The target is an RNase H type-1 domain-containing protein from Polyporales.

Target sequence, possibly a single domain of the protein: MLLSHLPNELPLAQPIPLNLGWWGDASTSFGIGIVVGPFWAAWSWAPGFVIGPKKDFDIGWAEAVAVELGLRLLLHQDMLRGSPQSSPKLLVRSDNAGVVTVVNKGRSRLRNTNAVLREIYLLLADHRICLTAEHIPSRLNVTDALSRGDVAGFLAGFPSATTQIRFSLPPHLASKLVSM

Starting minibinder: MAYKKYLTPEVKELLKKMMKLVGYAALPYADAVHSGNKERIEYYLKEVKKNPELYKLFLEFIEEVKKAMKEAKQ

Every structure and binding outcome here is computed, and none has been measured.

## Design 1: position 40

The replacement is R to E at position 40, in binder helix 4, where the arginine hydrogen-bonds to the backbone of target G157. Predicted affinity is lower, so the starting design remains the parent. E40 rests against target L140, but the hydrogen bond is gone. A carboxylate cannot donate to a backbone carbonyl as arginine can, which probably explains the loss.

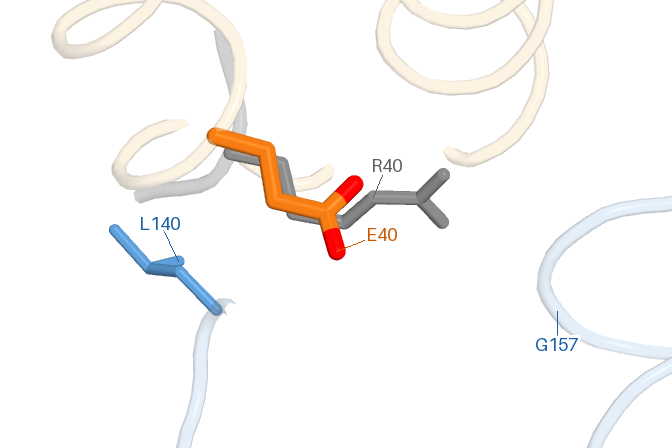
R to E at binder position 40 beside target L140 and G157, with the old side chain gray, the new one orange and target residues blue. Only one of the repeated predictions is pictured each time, with dashes for its possible hydrogen bonds; only those that persist from model to model count as bonds in the text.

## Design 2: positions 35, 44 and 48

This design combines S to A at position 35, Y to H at 44 and V to A at 48. Only Y44 has a steady contact, against target W23. The combination raises predicted affinity and becomes the parent. H44 still lies on W23, A35 grazes target A156, and A48 stays clear. Binder E47 also comes near the like-charged target E134. These contacts offer no obvious explanation, and no single replacement can take the credit.

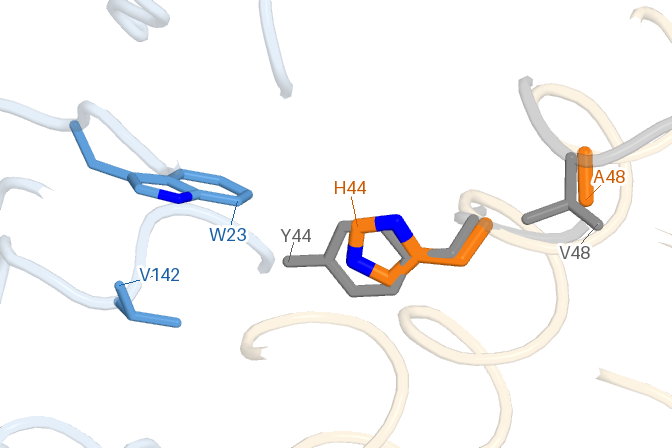
Y to H at position 44 and V to A at 48, with target W23 and V142.

## Design 3: position 31

In binder helix 3, D goes to E at position 31. The aspartate nestles against the target loop of F158, P159 and S160, hydrogen-bonding to both the backbone and side chain of S160. Predicted affinity is much lower, and the design is dropped. The binder can no longer be placed with confidence. Since the charge is unchanged, the likely problem is reach: an extra methylene would carry the carboxylate past its partners.

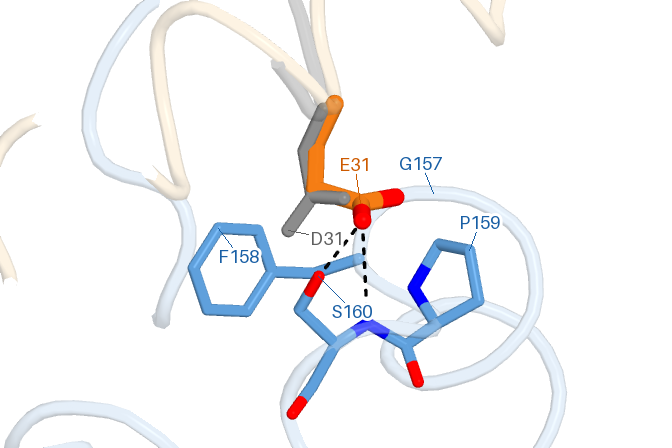
D to E at position 31, with the target loop from G157 to S160.

## Design 4: positions 31 and 47

Here D to S at position 31 accompanies E to T at 47. D31 holds target S160, while E47 forms a salt bridge with target R93 and sits near E134. Predicted affinity falls sharply, and the parent stays. No reliable pose emerges. Short hydroxyl side chains probably cannot stand in for these carboxylates, though the two effects cannot be separated.

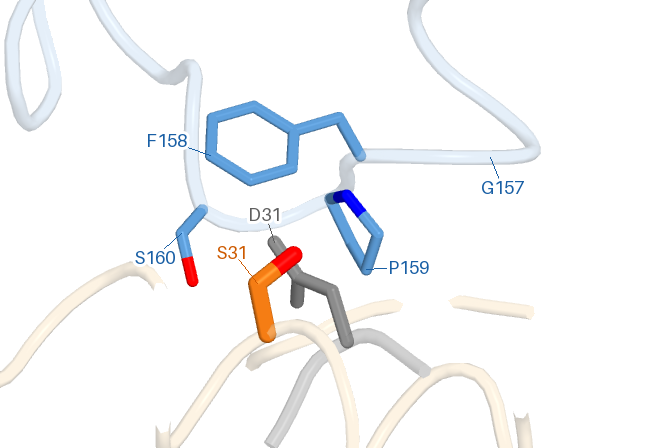
D to S at position 31, alongside target G157, F158, P159 and S160.

## Design 5: positions 40 and 43

The replacements are R to L at position 40 and Y to P at 43. In the parent, R40 touches target L140 and bonds to G157, and Y43 lies across target I136 and L140. The design is set aside with far lower predicted affinity. Its binding mode is uncertain, but leucine cannot make the hydrogen bond, and proline removes a broad ring while probably distorting helix 4.

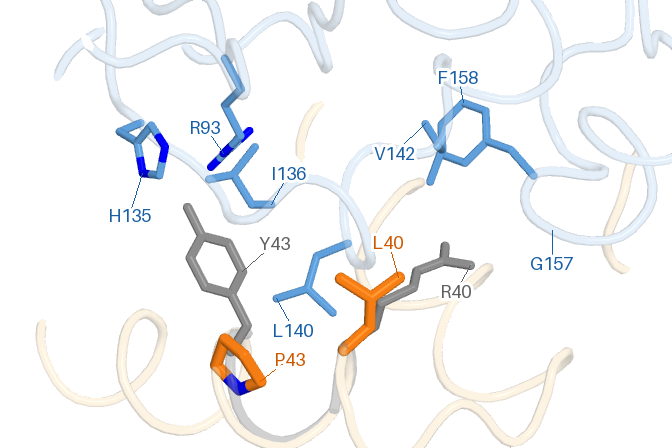
Y to P at position 43 and R to L at 40, laid onto the parent's pose near target R93, I136, L140 and G157.

## Design 6: position 31

D goes to T at position 31, replacing the side chain that bonds to target S160. Predicted affinity is again much lower, and the replacement is not kept. The model finds no convincing placement. Threonine is close to aspartate in size, but neutral and branched. Taken with the glutamate result, this suggests that the loop needs both a carboxylate and the right length.

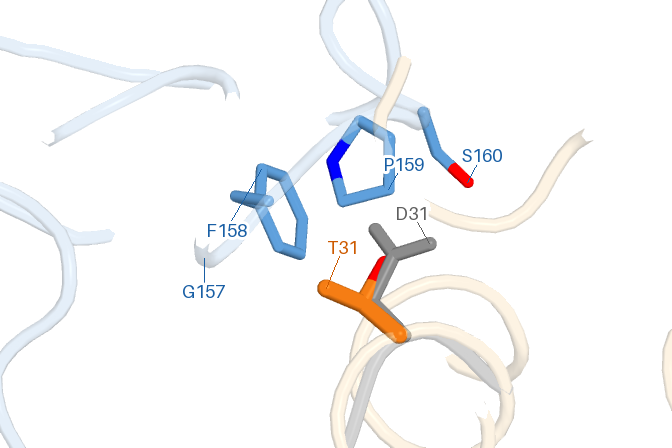
D to T at position 31, laid onto the parent's pose beside target G157 to S160.

## Design 7: positions 24 and 43

This design pairs Y to H at position 24 with Y to F at 43. Y24 covers target L20, G37, P38 and M79, and Y43 rests on target I136 and L140. The pair has lower predicted affinity than the parent, which is retained. F43 keeps both neighbours, whereas H24 loses L20, and binder E47 is no longer near target E134. The smaller, more polar histidine may cover its greasy patch less well, although the missing hydroxyl at 43 could also matter.

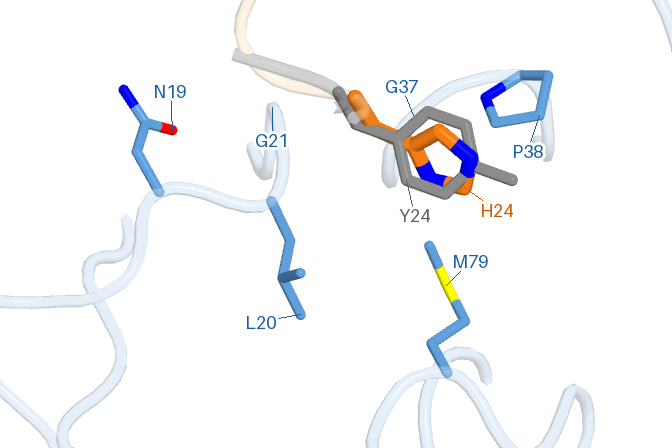
Y to H at position 24, with target L20, G37, P38 and M79.

## Design 8: positions 24, 28 and 43

The replacements are Y to P at position 24, P to G at 28 and Y to S at 43. Y24 sits on the target patch around P38, P28 against target W23 and F158, and Y43 on target I136 and L140. A large drop in predicted affinity leaves the parent in place. No pose is trustworthy, plausibly because so much nonpolar surface disappears at once.

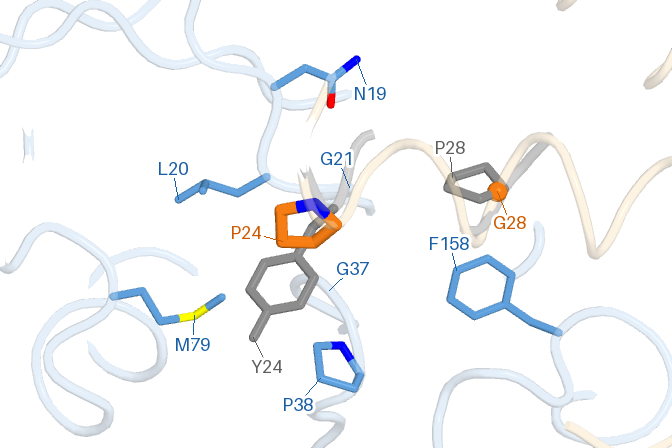
Y to P at position 24 and P to G at 28, laid onto the parent's pose near target L20, P38, M79 and F158.

## Design 9: position 25

A goes to H at position 25. The alanine touches target N19, and their backbones share a hydrogen bond. Predicted affinity is lower, so alanine stays. H25 still touches N19 and now hydrogen-bonds to target R93 and the backbone of G21, while the N19 backbone pairing shifts to binder Y24 and binder V22 also bonds to N19. However, binder L27 leaves target P38 and binder Y43 leaves target I136. The bulkier residue seems to buy polar contacts at the expense of packing elsewhere.

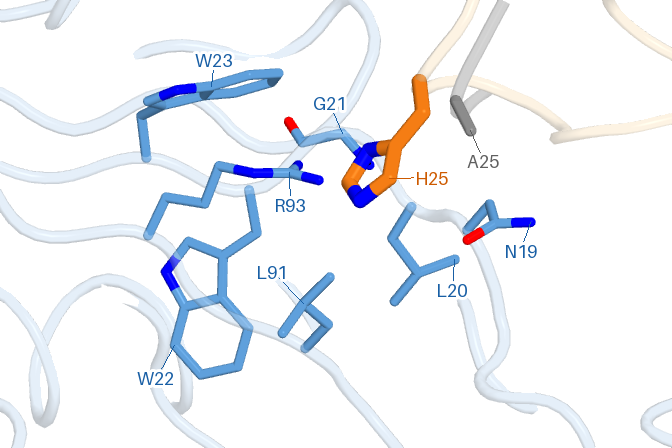
A to H at position 25, with target N19, G21 and R93.

## Design 10: positions 24, 39 and 40

Y to D at position 24 comes with E to Q at 39 and R to E at 40. Y24 lies on the target's L20 patch, E39 touches target L140 and forms a salt bridge with R139, and R40 bonds to target G157. Predicted affinity plunges, and none of these is carried forward. The docking is unresolved. Placing a charge on a nonpolar patch, neutralizing a salt bridge and removing a donor could each contribute.

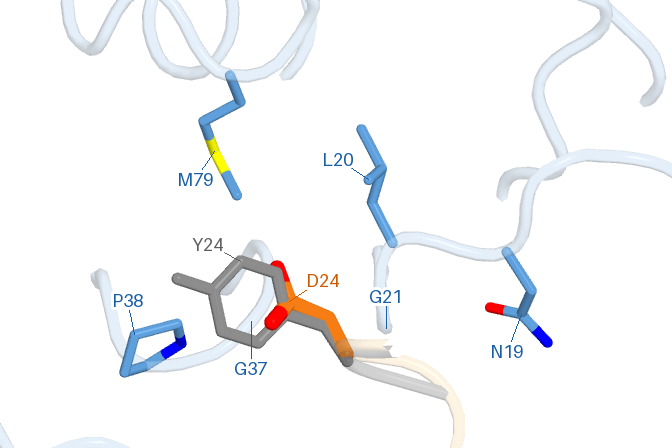
Y to D at position 24, laid onto the parent's pose among target L20, G37, P38 and M79.

## Design 11: positions 25, 27 and 39

This design has A to N at position 25, L to M at 27 and E to D at 39. A25 meets target N19, L27 lies against target G37, P38 and S160, and E39 pairs with target R139. With predicted affinity far lower, the parent stands. There is no dependable pose to inspect. Asparagine may crowd N19, methionine may fit less snugly, or aspartate may fall short of R139.

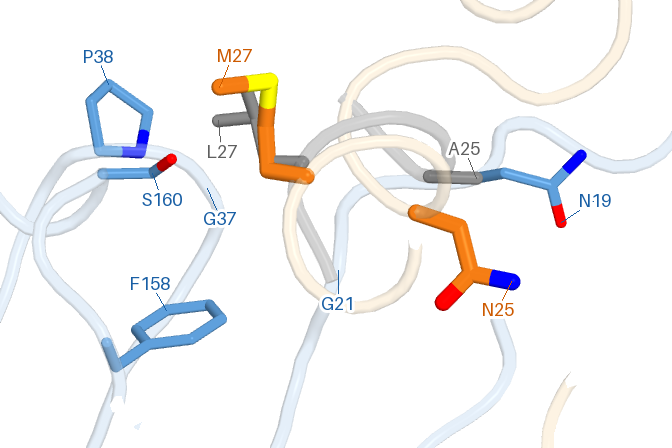
L to M at position 27 and A to N at 25, with target N19, G37, P38 and S160.

## Design 12: positions 3 and 31

Y to I at position 3 joins D to E at 31. Both old residues touch target P159, and D31 also bonds to S160. Predicted affinity is much lower, and the design is discarded. Its placement is again unclear. Glutamate at 31 causes a large loss by itself, so we learn little about position 3.

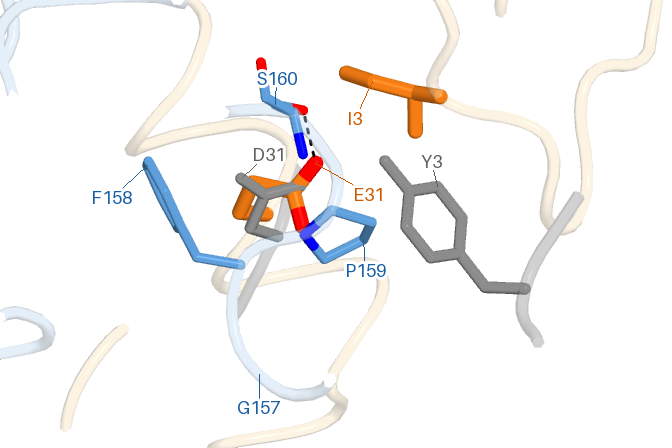
D to E at position 31 and Y to I at 3, with target G157 to S160.

## Design 13: positions 24 and 31

The replacements are Y to F at position 24, on the target's L20 patch, and D to F at 31, beside target S160. The result is far lower predicted affinity, and the parent is unchanged. The complex is not modelled with confidence. F31 is the likelier cause because its ring cannot make aspartate's hydrogen bonds, but F24 is not tested alone.

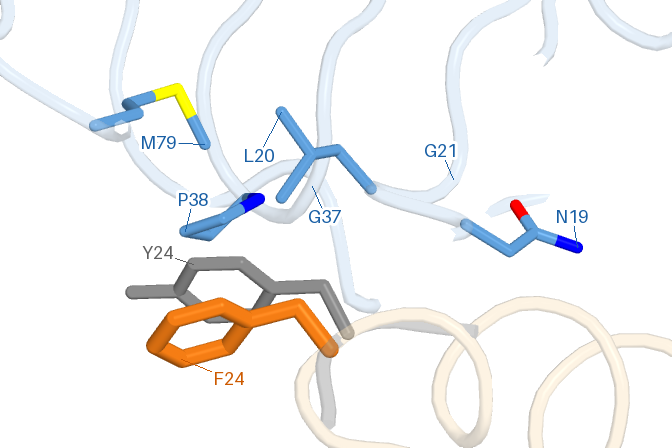
Y to F at position 24, laid onto the parent's pose with target L20, G37, P38 and M79.

## Design 14: positions 1 and 25

Here M goes to G at position 1 and A to G at 25. M1 only brushes target T162, while A25 touches target N19 and pairs with its backbone. Predicted affinity is higher, making this the new parent. G1 has no steady contact, and G25 keeps just the backbone hydrogen bond. Glycine may let the chains approach more comfortably, which fits the losses with histidine and asparagine, though position 1 may share the credit.

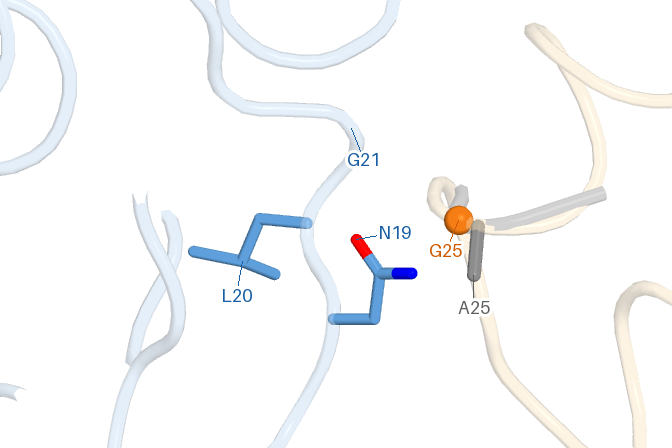
A to G at position 25, beside target N19, L20 and G21.

## Design 15: positions 28 and 40

P to G at position 28 is combined with R to L at 40. P28 now sits against target G21, W23 and F158, and R40 bonds to target G157. Predicted affinity goes down, so neither is kept. G28 retains only a glancing contact with F158, and L40 trades the hydrogen bond for contact with target L140. Both the vacated space and the lost bond probably count against it.

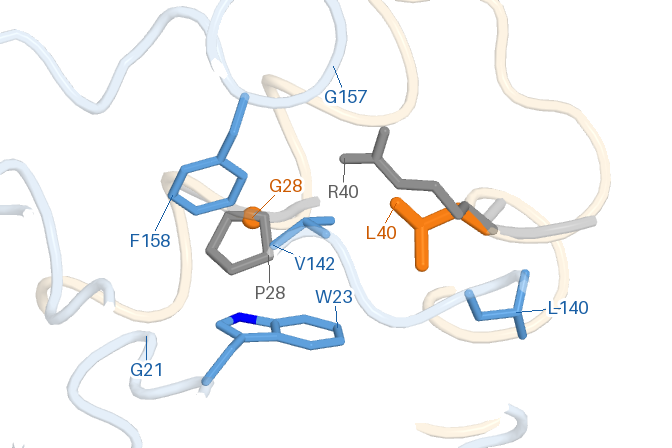
R to L at position 40 and P to G at 28, with target W23, L140, G157 and F158.

## Design 16: positions 22 and 28

This design makes V to N at position 22 and P to L at 28. V22 skims target N19, and P28 fits against target G21, W23 and F158. Predicted affinity is much lower, and the parent is kept. N22 still skims N19, while L28 keeps proline's partners and adds target V142. Binder L27 shifts from target G37 toward F158, and binder Y43 takes over target W23 from H44. Leucine may be too large and reseat the binder, though N22 cannot be excluded as a cause.

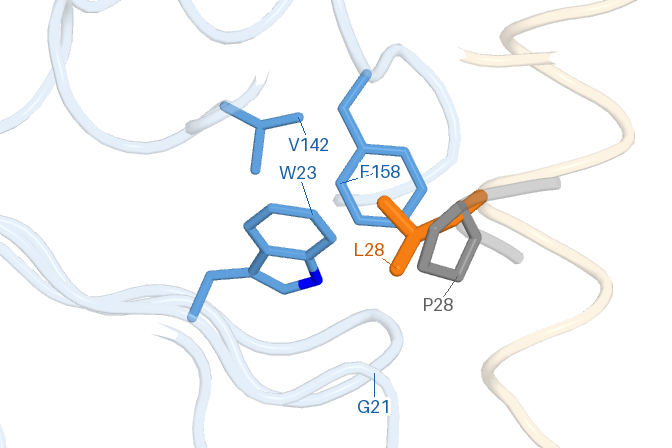
P to L at position 28, with target G21, W23, V142 and F158.

## Design 17: position 15

In binder helix 2, L goes to K at position 15, where the leucine has no steady target contact. This raises predicted affinity, and the design becomes the parent. K15 hydrogen-bonds to target S160, binder A35 settles against target G157, and binder R40 gains target V142. The long lysine apparently reaches a polar partner that leucine cannot use, tightening the hold on the loop that D31 already grips.

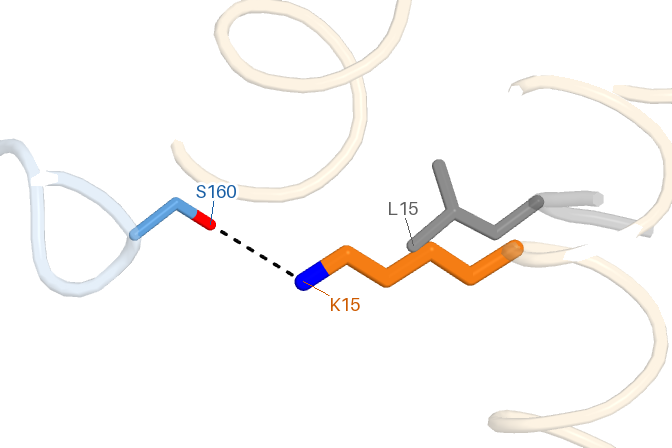
L to K at position 15, with target S160.

## Design 18: positions 2, 19 and 58

The replacements are A to L at position 2, M to L at 19 and F to Y at 58. None of these binder residues steadily touches the target. Predicted affinity drops steeply, so the parent stays. The new residues make no steady contact either, yet K15 loses its bond to target S160, P28 leaves target G21, and A35 leaves target G157. The effect is presumably indirect, perhaps through altered packing between the binder's helices.

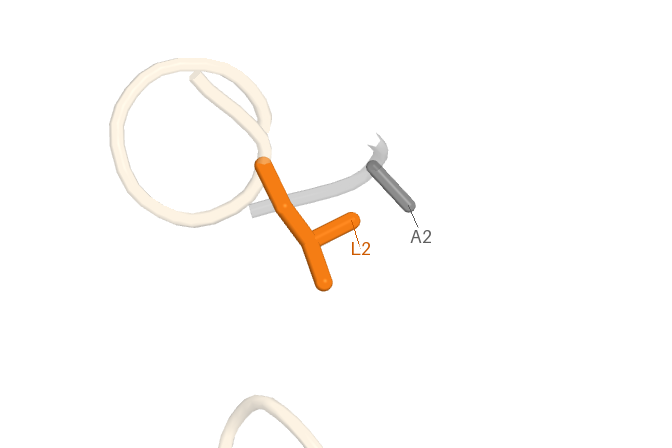
A to L at position 2, with no target residue close enough to draw.

## What the target wants from a binder

Design 17 is the best overall, with a confidently modelled interface and far higher predicted affinity than the start. It carries M to G at position 1, L to K at 15, A to G at 25, S to A at 35, Y to H at 44 and V to A at 48.

Final sequence: GAYKKYLTPEVKELKKKMMKLVGYGALPYADAVHAGNKERIEYHLKEAKKNPELYKLFLEFIEEVKKAMKEAKQ

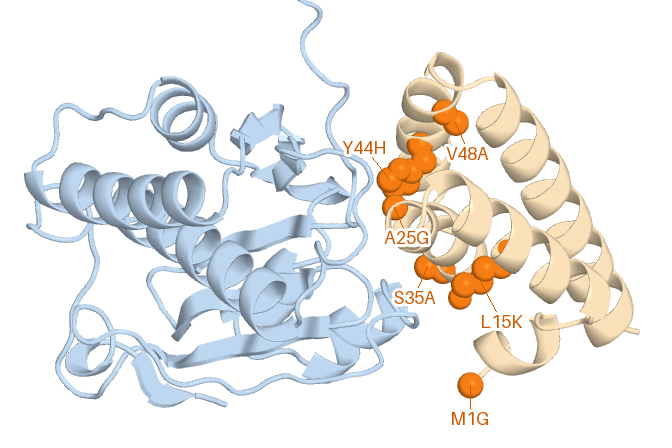
The final complex, with the target pale blue, the binder pale orange and side chains that differ from the start as orange spheres.

The predictions favor a firm hold on the target loop from G157 to S160. Aspartate at binder position 31 is the clearest requirement, with K15 also bonding to S160 and R40 to the G157 backbone. Binder Y3 and A35 rest against the same loop.

Along helix 3, they favor tyrosine at 24 over the target's L20, P38 and M79, leucine at 27, compact proline at 28, and glycine at 25 for backbone pairing with target N19. On helix 4, the best design keeps E39 and E47 opposite target R139 and R93, Y43 lying on target I136 and L140 and bonding to R93, and H44 on target W23. Most of these preferences come from combined replacements and are less certain.

The predictions argue against altering D31, removing the donor at 40, adding bulk at 25 or resizing 28. Extra contacts can accompany a loss in predicted affinity when they displace existing packing, and even replacements away from the interface can disturb it.